Client: A tyrosine in the target's tail lies against the third helix of this minibinder. The target is an SCP2 domain-containing protein from Leptolyngbyaceae, or possibly one domain of it.

Target: MKPWQIAIDEKELRNNLDENQRKILDQGSKLSSAERIEGIKILLELKETYWKTVGEKNPFVIQFCITDEPSESWYVKVDKEGGLAAQGTYSSEKPPTVTWTSDFADLERTFQGIVPAKLDIVGDRNILKTFFAALYQSSPYSS

Starting binder: LKKVTEQDRKELIFEVLAAIAAAIVDPDVTKLAAMKYQKYPYKVLEELLKVKTKKELKKLAKEFYKNLDKWLKEAKKEAEEEEKRRAKQ

The predicted pose of the binder on its target:
Amino acid sequence: MKPWQIAIDEKELRNNLDENQRKILDQGSKLSSAERIEGIKILLELKETYWKTVGEKNPFVIQFCITDEPSESWYVKVDKEGGLAAQGTYSSEKPPTVTWTSDFADLERTFQGIVPAKLDIVGDRNILKTFFAALYQSSPYSS
Amino acid sequence: LKKVTEQDRKELIFEVLAAIAAAIVDPDVTKLAAMKYQKYPYKVLEELLKVKTKKELKKLAKEFYKNLDKWLKEAKKEAEEEEKRRAKQ
């Protein structure tokens, strides 16, 4: 499986951000992995029927590997029973459907709408696209 | 007219950030195109900080969803032009 990668000079990244995005970049992450996981669990539970429907048709596992803080790694599993999020490395005979590898800061940048400086994805990127697109969609304004 | 709540703001902020994150990982979007794309939805976030009423928020949300595909298309075009410039170096 060929990895998809982002590797961008940090100076080039800054030059493509506006003032507000630069402030976010300089302030660093506001959430721990535990806080992120708890938020993800709540969002998965709010759309439980949707995630069960998705999981019945296309079950998946997304592994987030954090290179500079391996204990901050976590995963999402979606199957016919719905979605769950858990700290650690997914342990099964089958590998994760897609693996995200970055340092902690680059993961948090992505959740803040900033392109990460170094990111490696192995597997089905369409799963990640669908996950991000659906995860936060709870507003009546999206209809 | 009802005033916008912090929950109203938070929900639209999350949807804007999700649109950017989905573009970052999209297999049809290059890394350079994702970089060009991220600026456009972020302008919506700046306007969200100024919104006072639910009517204004709804108008802003409609502008956001109306423009998503356009912004991504423009970012892809900007990325292609940048790649051409870099290739001449």

Consultant: That is Tyr141. Nearby, the binder's first helix runs along the target's Phe132 and Tyr136, while its second passes Val115. Every structure and binding effect I describe is predicted, not measured. Each candidate is compared with the parent sequence, meaning the best design so far.

Client: What does P27A do, in the loop after the binder's first helix?

Consultant: It is predicted to impair binding severely. The proline rests against the target's Arg125 and Asn126, whereas the alanine candidate has no reliable placement. Proline's ring both supplies a packing surface and restrains the backbone, and alanine may fall short on either count.

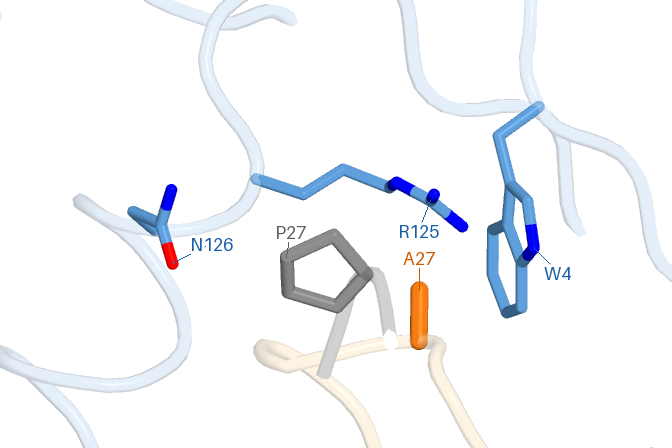
P27A overlaid on the parent's pose near target Arg125 and Asn126, with the old side chain gray, the new one orange and target residues blue. Each close-up shows one of several predicted models, with close polar atoms joined by dashes; the discussion ignores those that don't recur across predictions.

Client: And a large side chain there, with P27W?

Consultant: That also ranks far lower. The proline's fit against target Arg125 and Asn126 gives way to an uncertain pose. Tryptophan offers plenty of surface, so a shortage of bulk seems unlikely to be the whole explanation for alanine.

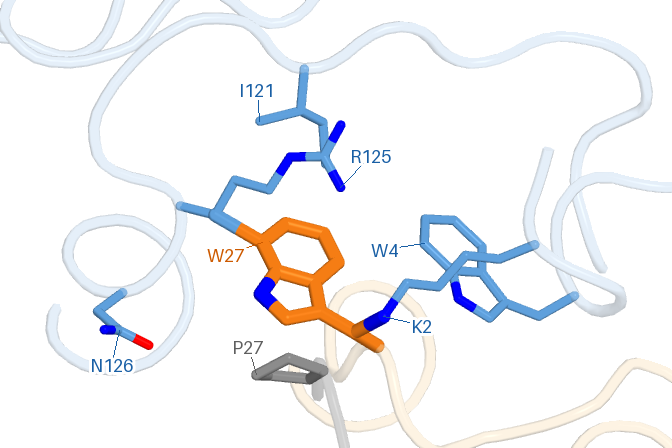
P27W with target Trp4, Ile121, Arg125 and Asn126.

Client: How about A18K, in the first helix?

Consultant: This candidate underperforms in silico. The alanine lies against the target's Tyr136, and with lysine the complex cannot be modelled with confidence. A long, charged side chain probably fits poorly where a methyl group meets an aromatic ring.

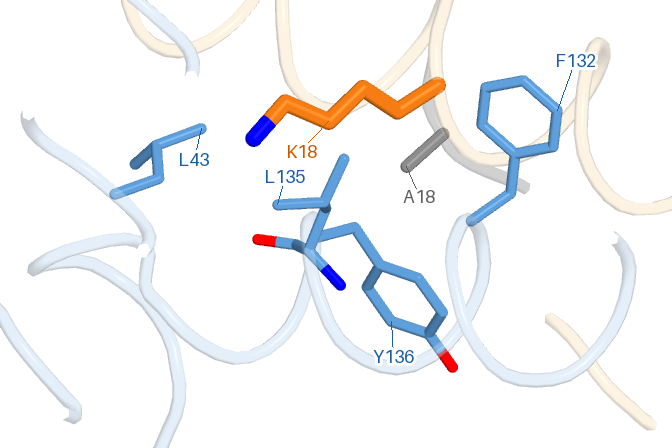
A18K with target Leu43, Phe132, Leu135 and Tyr136.

Client: What happens with L57I, in the third helix?

Consultant: The ranking is essentially unchanged. Leucine packs against the target's Tyr141, which isoleucine only grazes. The pose shifts, and the binder's Lys31, Met35 and Tyr42 lose contact with target Ile6, Ile8 and Gln21, respectively. Those contacts appear dispensable, but nothing is gained, so leucine stays.

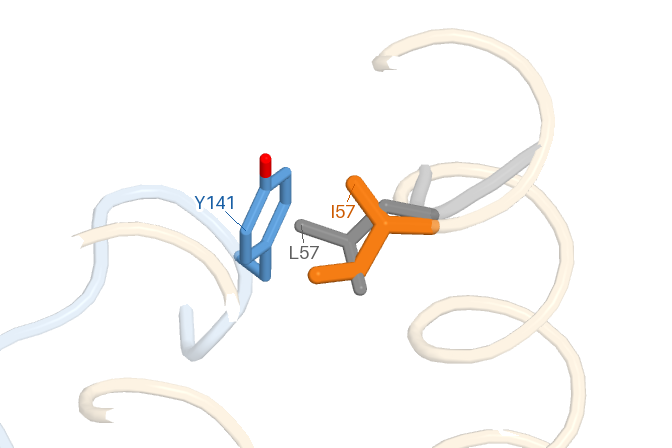
L57I beside target Tyr141, with the old binder overlaid on the new pose.

Client: Back in the loop, what about P27T?

Consultant: It is predicted to bind worse, though the drop is smaller than with alanine or tryptophan. No dependable pose shows what replaces the packing on target Arg125 and Asn126. Threonine is compact and branched, but lacks the ring that may hold this loop in shape.

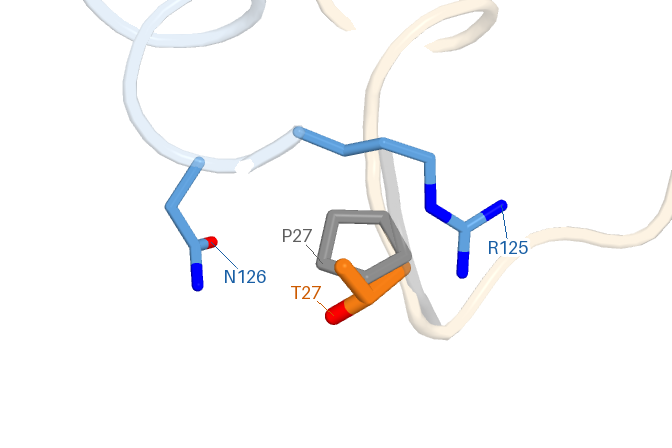
P27T overlaid on the parent's pose beside target Arg125 and Asn126.

Client: How does I20L fare, in the first helix?

Consultant: It ranks about level with the parent sequence. Both isomers lie against the target's Gly113. The binder's Ile24 now reaches that glycine too, while its Lys31 leaves target Ile6. Glycine exposes a flat patch of backbone that apparently accepts either shape. The swap is not kept.

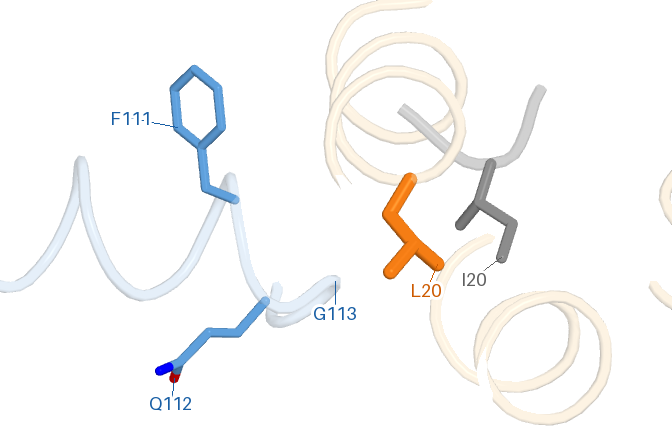
I20L with target Phe111, Gln112 and Gly113.

Client: And D26E, in the loop?

Consultant: The swap is predicted to impair binding. Aspartate packs against the target's Lys129 and forms a salt bridge with it, but the glutamate candidate's position is unresolved. Since the charge is the same, I suspect the extra methylene misplaces the acid or disturbs the loop.

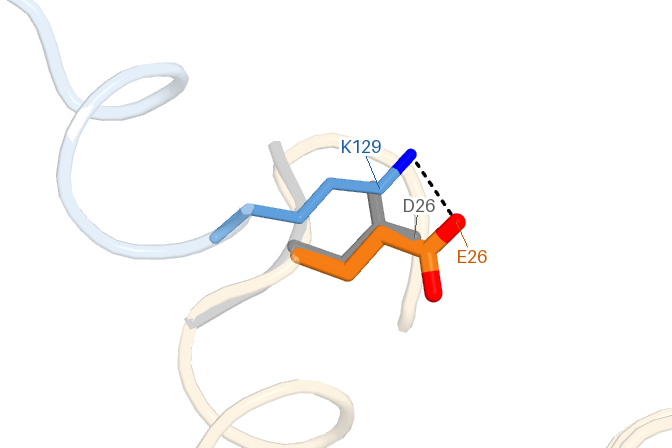
D26E beside target Lys129.

Client: What does K36E do, in the second helix?

Consultant: It ranks lower. Lysine donates a hydrogen bond to the target's Asn16, and the variant yields no trustworthy complex. Glutamate is shorter and cannot normally donate that bond. Its negative charge may also be unwelcome near target Glu12.

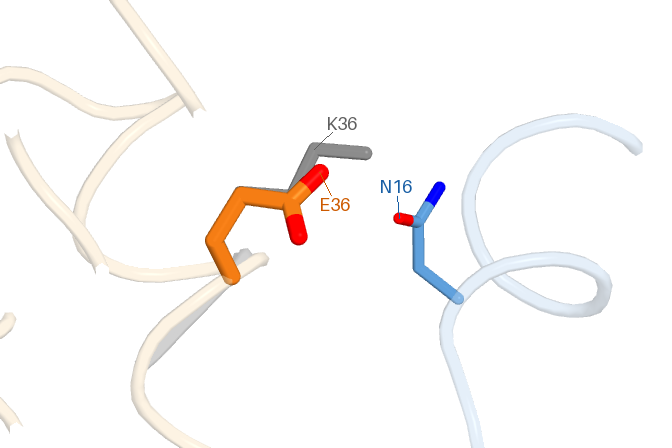
K36E overlaid on the parent's pose beside target Asn16.

Client: In the same helix, how about A34L?

Consultant: That underperforms in silico by a wide margin. Alanine only brushes the target's Val115, and the leucine candidate has no convincing pose. A light contact need not mean spare room: leucine could crowd the interface or the binder's own helices, though the contacts cannot settle which.

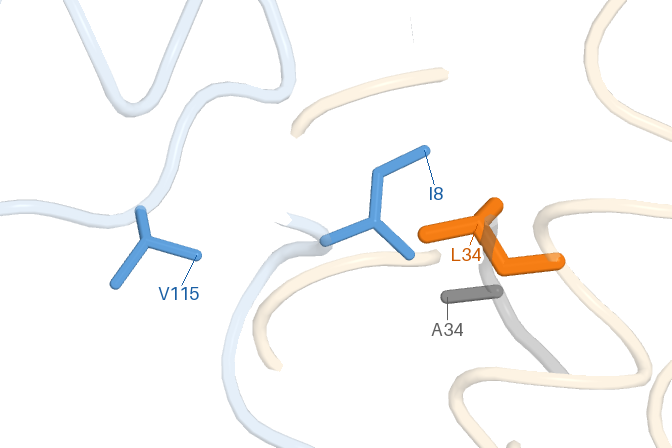
A34L with target Ile8 and Val115.

Client: And Q38F, further along that helix?

Consultant: Predicted binding stays about the same. Glutamine hydrogen-bonds to the backbone of target Val115, and its own backbone bonds to target Gln21. Phenylalanine instead packs against target Leu13 and Gly113. Contacts also reshuffle along the first helix, where the binder's Ala21 gains target Phe111 and its Leu17 leaves target Gln112. New packing plausibly offsets the lost bonds, and the parent sequence stands.

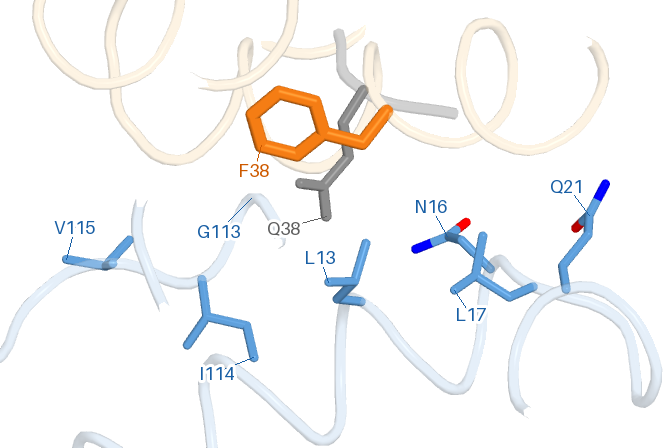
Q38F with target Leu13, Gln21, Gly113 and Val115.

Client: What about V25D, at the end of the first helix?

Consultant: It is predicted to bind far worse. Valine nestles among the target's Ile121, Leu128, Lys129 and Phe132, and with aspartate no clear binding mode emerges. Burying a charge in that largely hydrophobic pocket is probably too costly, even with a lysine alongside.

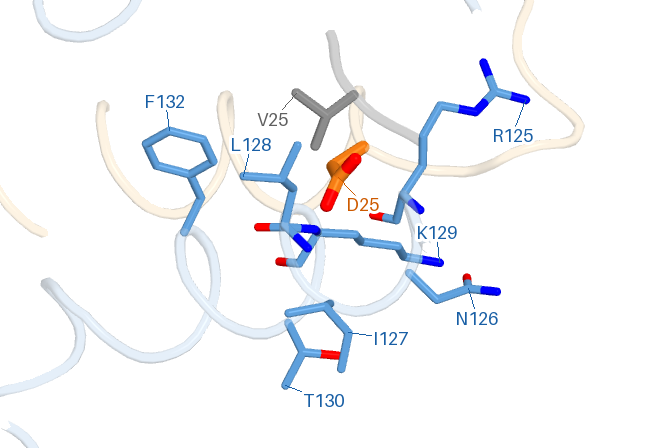
V25D overlaid on the parent's pose near target Leu128, Lys129 and Phe132.

Client: How does A22F do, one turn earlier?

Consultant: This one ranks lower. Alanine sits against the target's Phe132 and Ala133, while the phenylalanine candidate cannot be placed reliably. Aromatic rings can pair well, but the helices here seem too close to admit another.

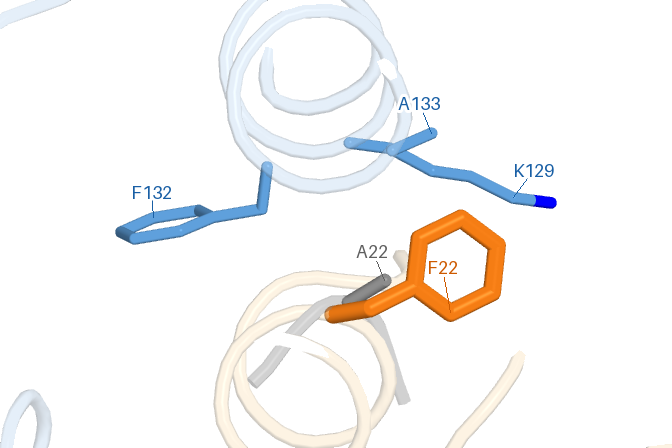
A22F with target Lys129, Phe132 and Ala133.

Client: And P27D, in the loop?

Consultant: It underperforms in silico, though less severely than alanine or tryptophan. Aspartate could in principle pair with the target's Arg125, but the pose is too uncertain to show what succeeds proline's packing there and on Asn126. Small, large, polar and acidic replacements all fall short, which points to proline's own geometry.

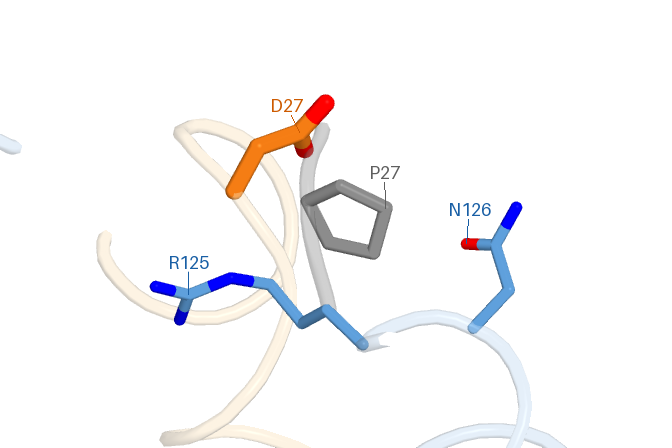
P27D beside target Arg125 and Asn126.

Client: What does L17A do, in the first helix?

Consultant: It is predicted to improve binding greatly. Alanine keeps leucine's contact with the target's Gln112, and the binder's Phe14 gains packing against target Leu135. The smaller side chain may let the helix settle more snugly, although so modest a change in contacts does not fully explain the gain. This becomes the parent sequence.

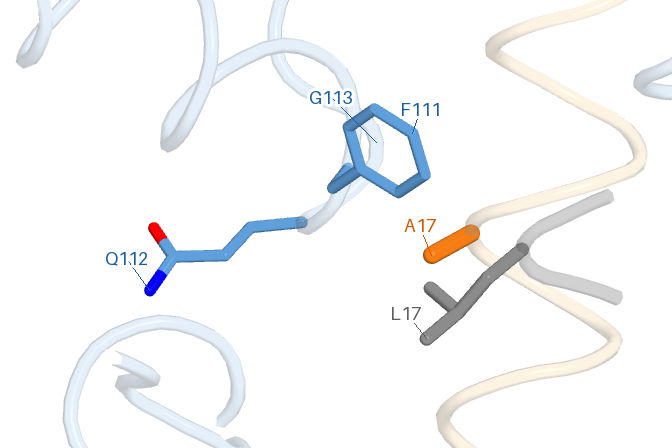
L17A with target Phe111, Gln112 and Gly113.

Client: On that background, how about E15I, in the same helix?

Consultant: It outperforms the parent sequence in silico. Glutamate packs against the target's Tyr136 and Ser139 and hydrogen-bonds to the serine. Isoleucine gives up the bond but keeps the packing. Elsewhere, the binder's Asp8 gains a hydrogen bond to target Tyr141, and its Ala22 loses target Ala133. A nonpolar side chain likely suits the tyrosine ring better than a partly buried acid. The swap is carried forward alongside L17A.

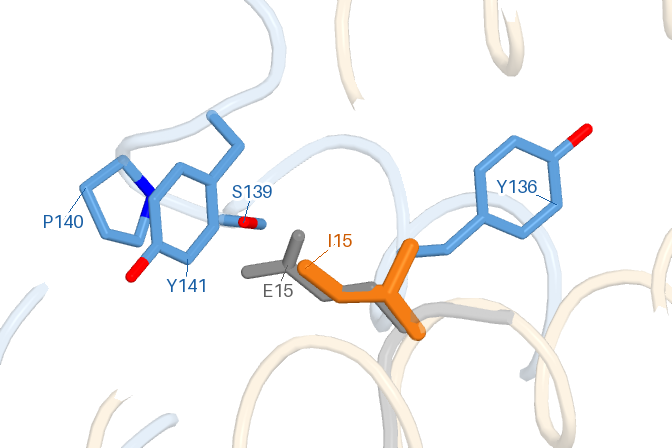
E15I with target Tyr136, Ser139, Pro140 and Tyr141.

Client: And A17G, removing that side chain altogether?

Consultant: The ranking hardly moves. Alanine packs against the target's Gln112, while glycine only skims the stretch from Thr110 to Gly113. In the second helix, the binder's Met35 and Gln38 pick up target Asn16 and Leu17, and its Tyr42 trades target Leu25 for Ile24. Smallness seems to matter more here than the methyl contact itself. Alanine stays.

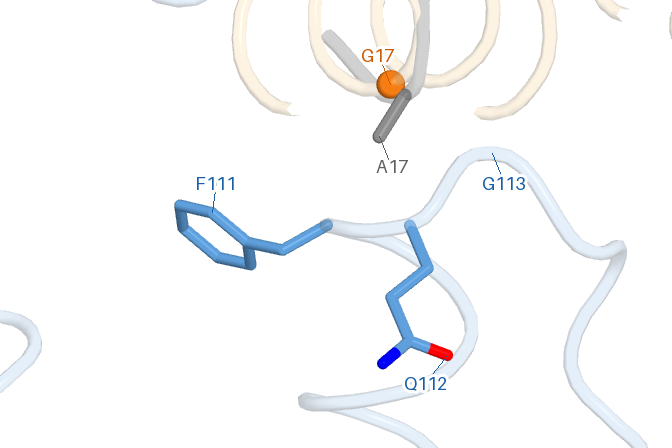
A17G with target Phe111, Gln112 and Gly113.

Client: Which design comes out best overall?

Consultant: The one carrying L17A and E15I. It ranks far higher than the start, and its interface is predicted with confidence.

Final binder: LKKVTEQDRKELIFIVAAAIAAAIVDPDVTKLAAMKYQKYPYKVLEELLKVKTKKELKKLAKEFYKNLDKWLKEAKKEAEEEEKRRAKQ

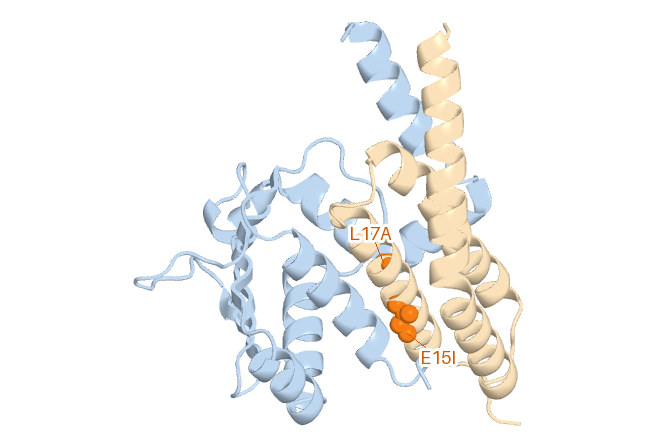
The final complex, with the target pale blue, the binder pale orange and side chains that differ from the start as orange spheres.

Client: So what does this target want from a binder?

Consultant: The predictions favor a closely fitting, largely nonpolar first helix. The binder's Val25 fills the pocket of target Ile121, Leu128, Lys129 and Phe132, while its Phe14 meets target Leu43 and Leu135. Binder position 15 prefers isoleucine to glutamate against target Tyr136. Small side chains are favored at binder positions 17, 18 and 22, facing target Gln112, Tyr136 and Phe132. In the loop, the binder's Asp26 pairs with target Lys129, and its Pro27 is preferred to every alternative tried.

The other helices add support, with the binder's Gln38 and Tyr42 bonding to the backbone of target Val115 and Gln112, and its Leu57, Ala61 and Tyr65 lining target Tyr141. Binder positions 20, 38 and 57 tolerate the swaps tried without benefiting. The predictions argue against bulk at binder positions 17, 22 and 34, lysine at 18, an acid at 25 or 36, a longer acid at 26, and loss of the proline at 27.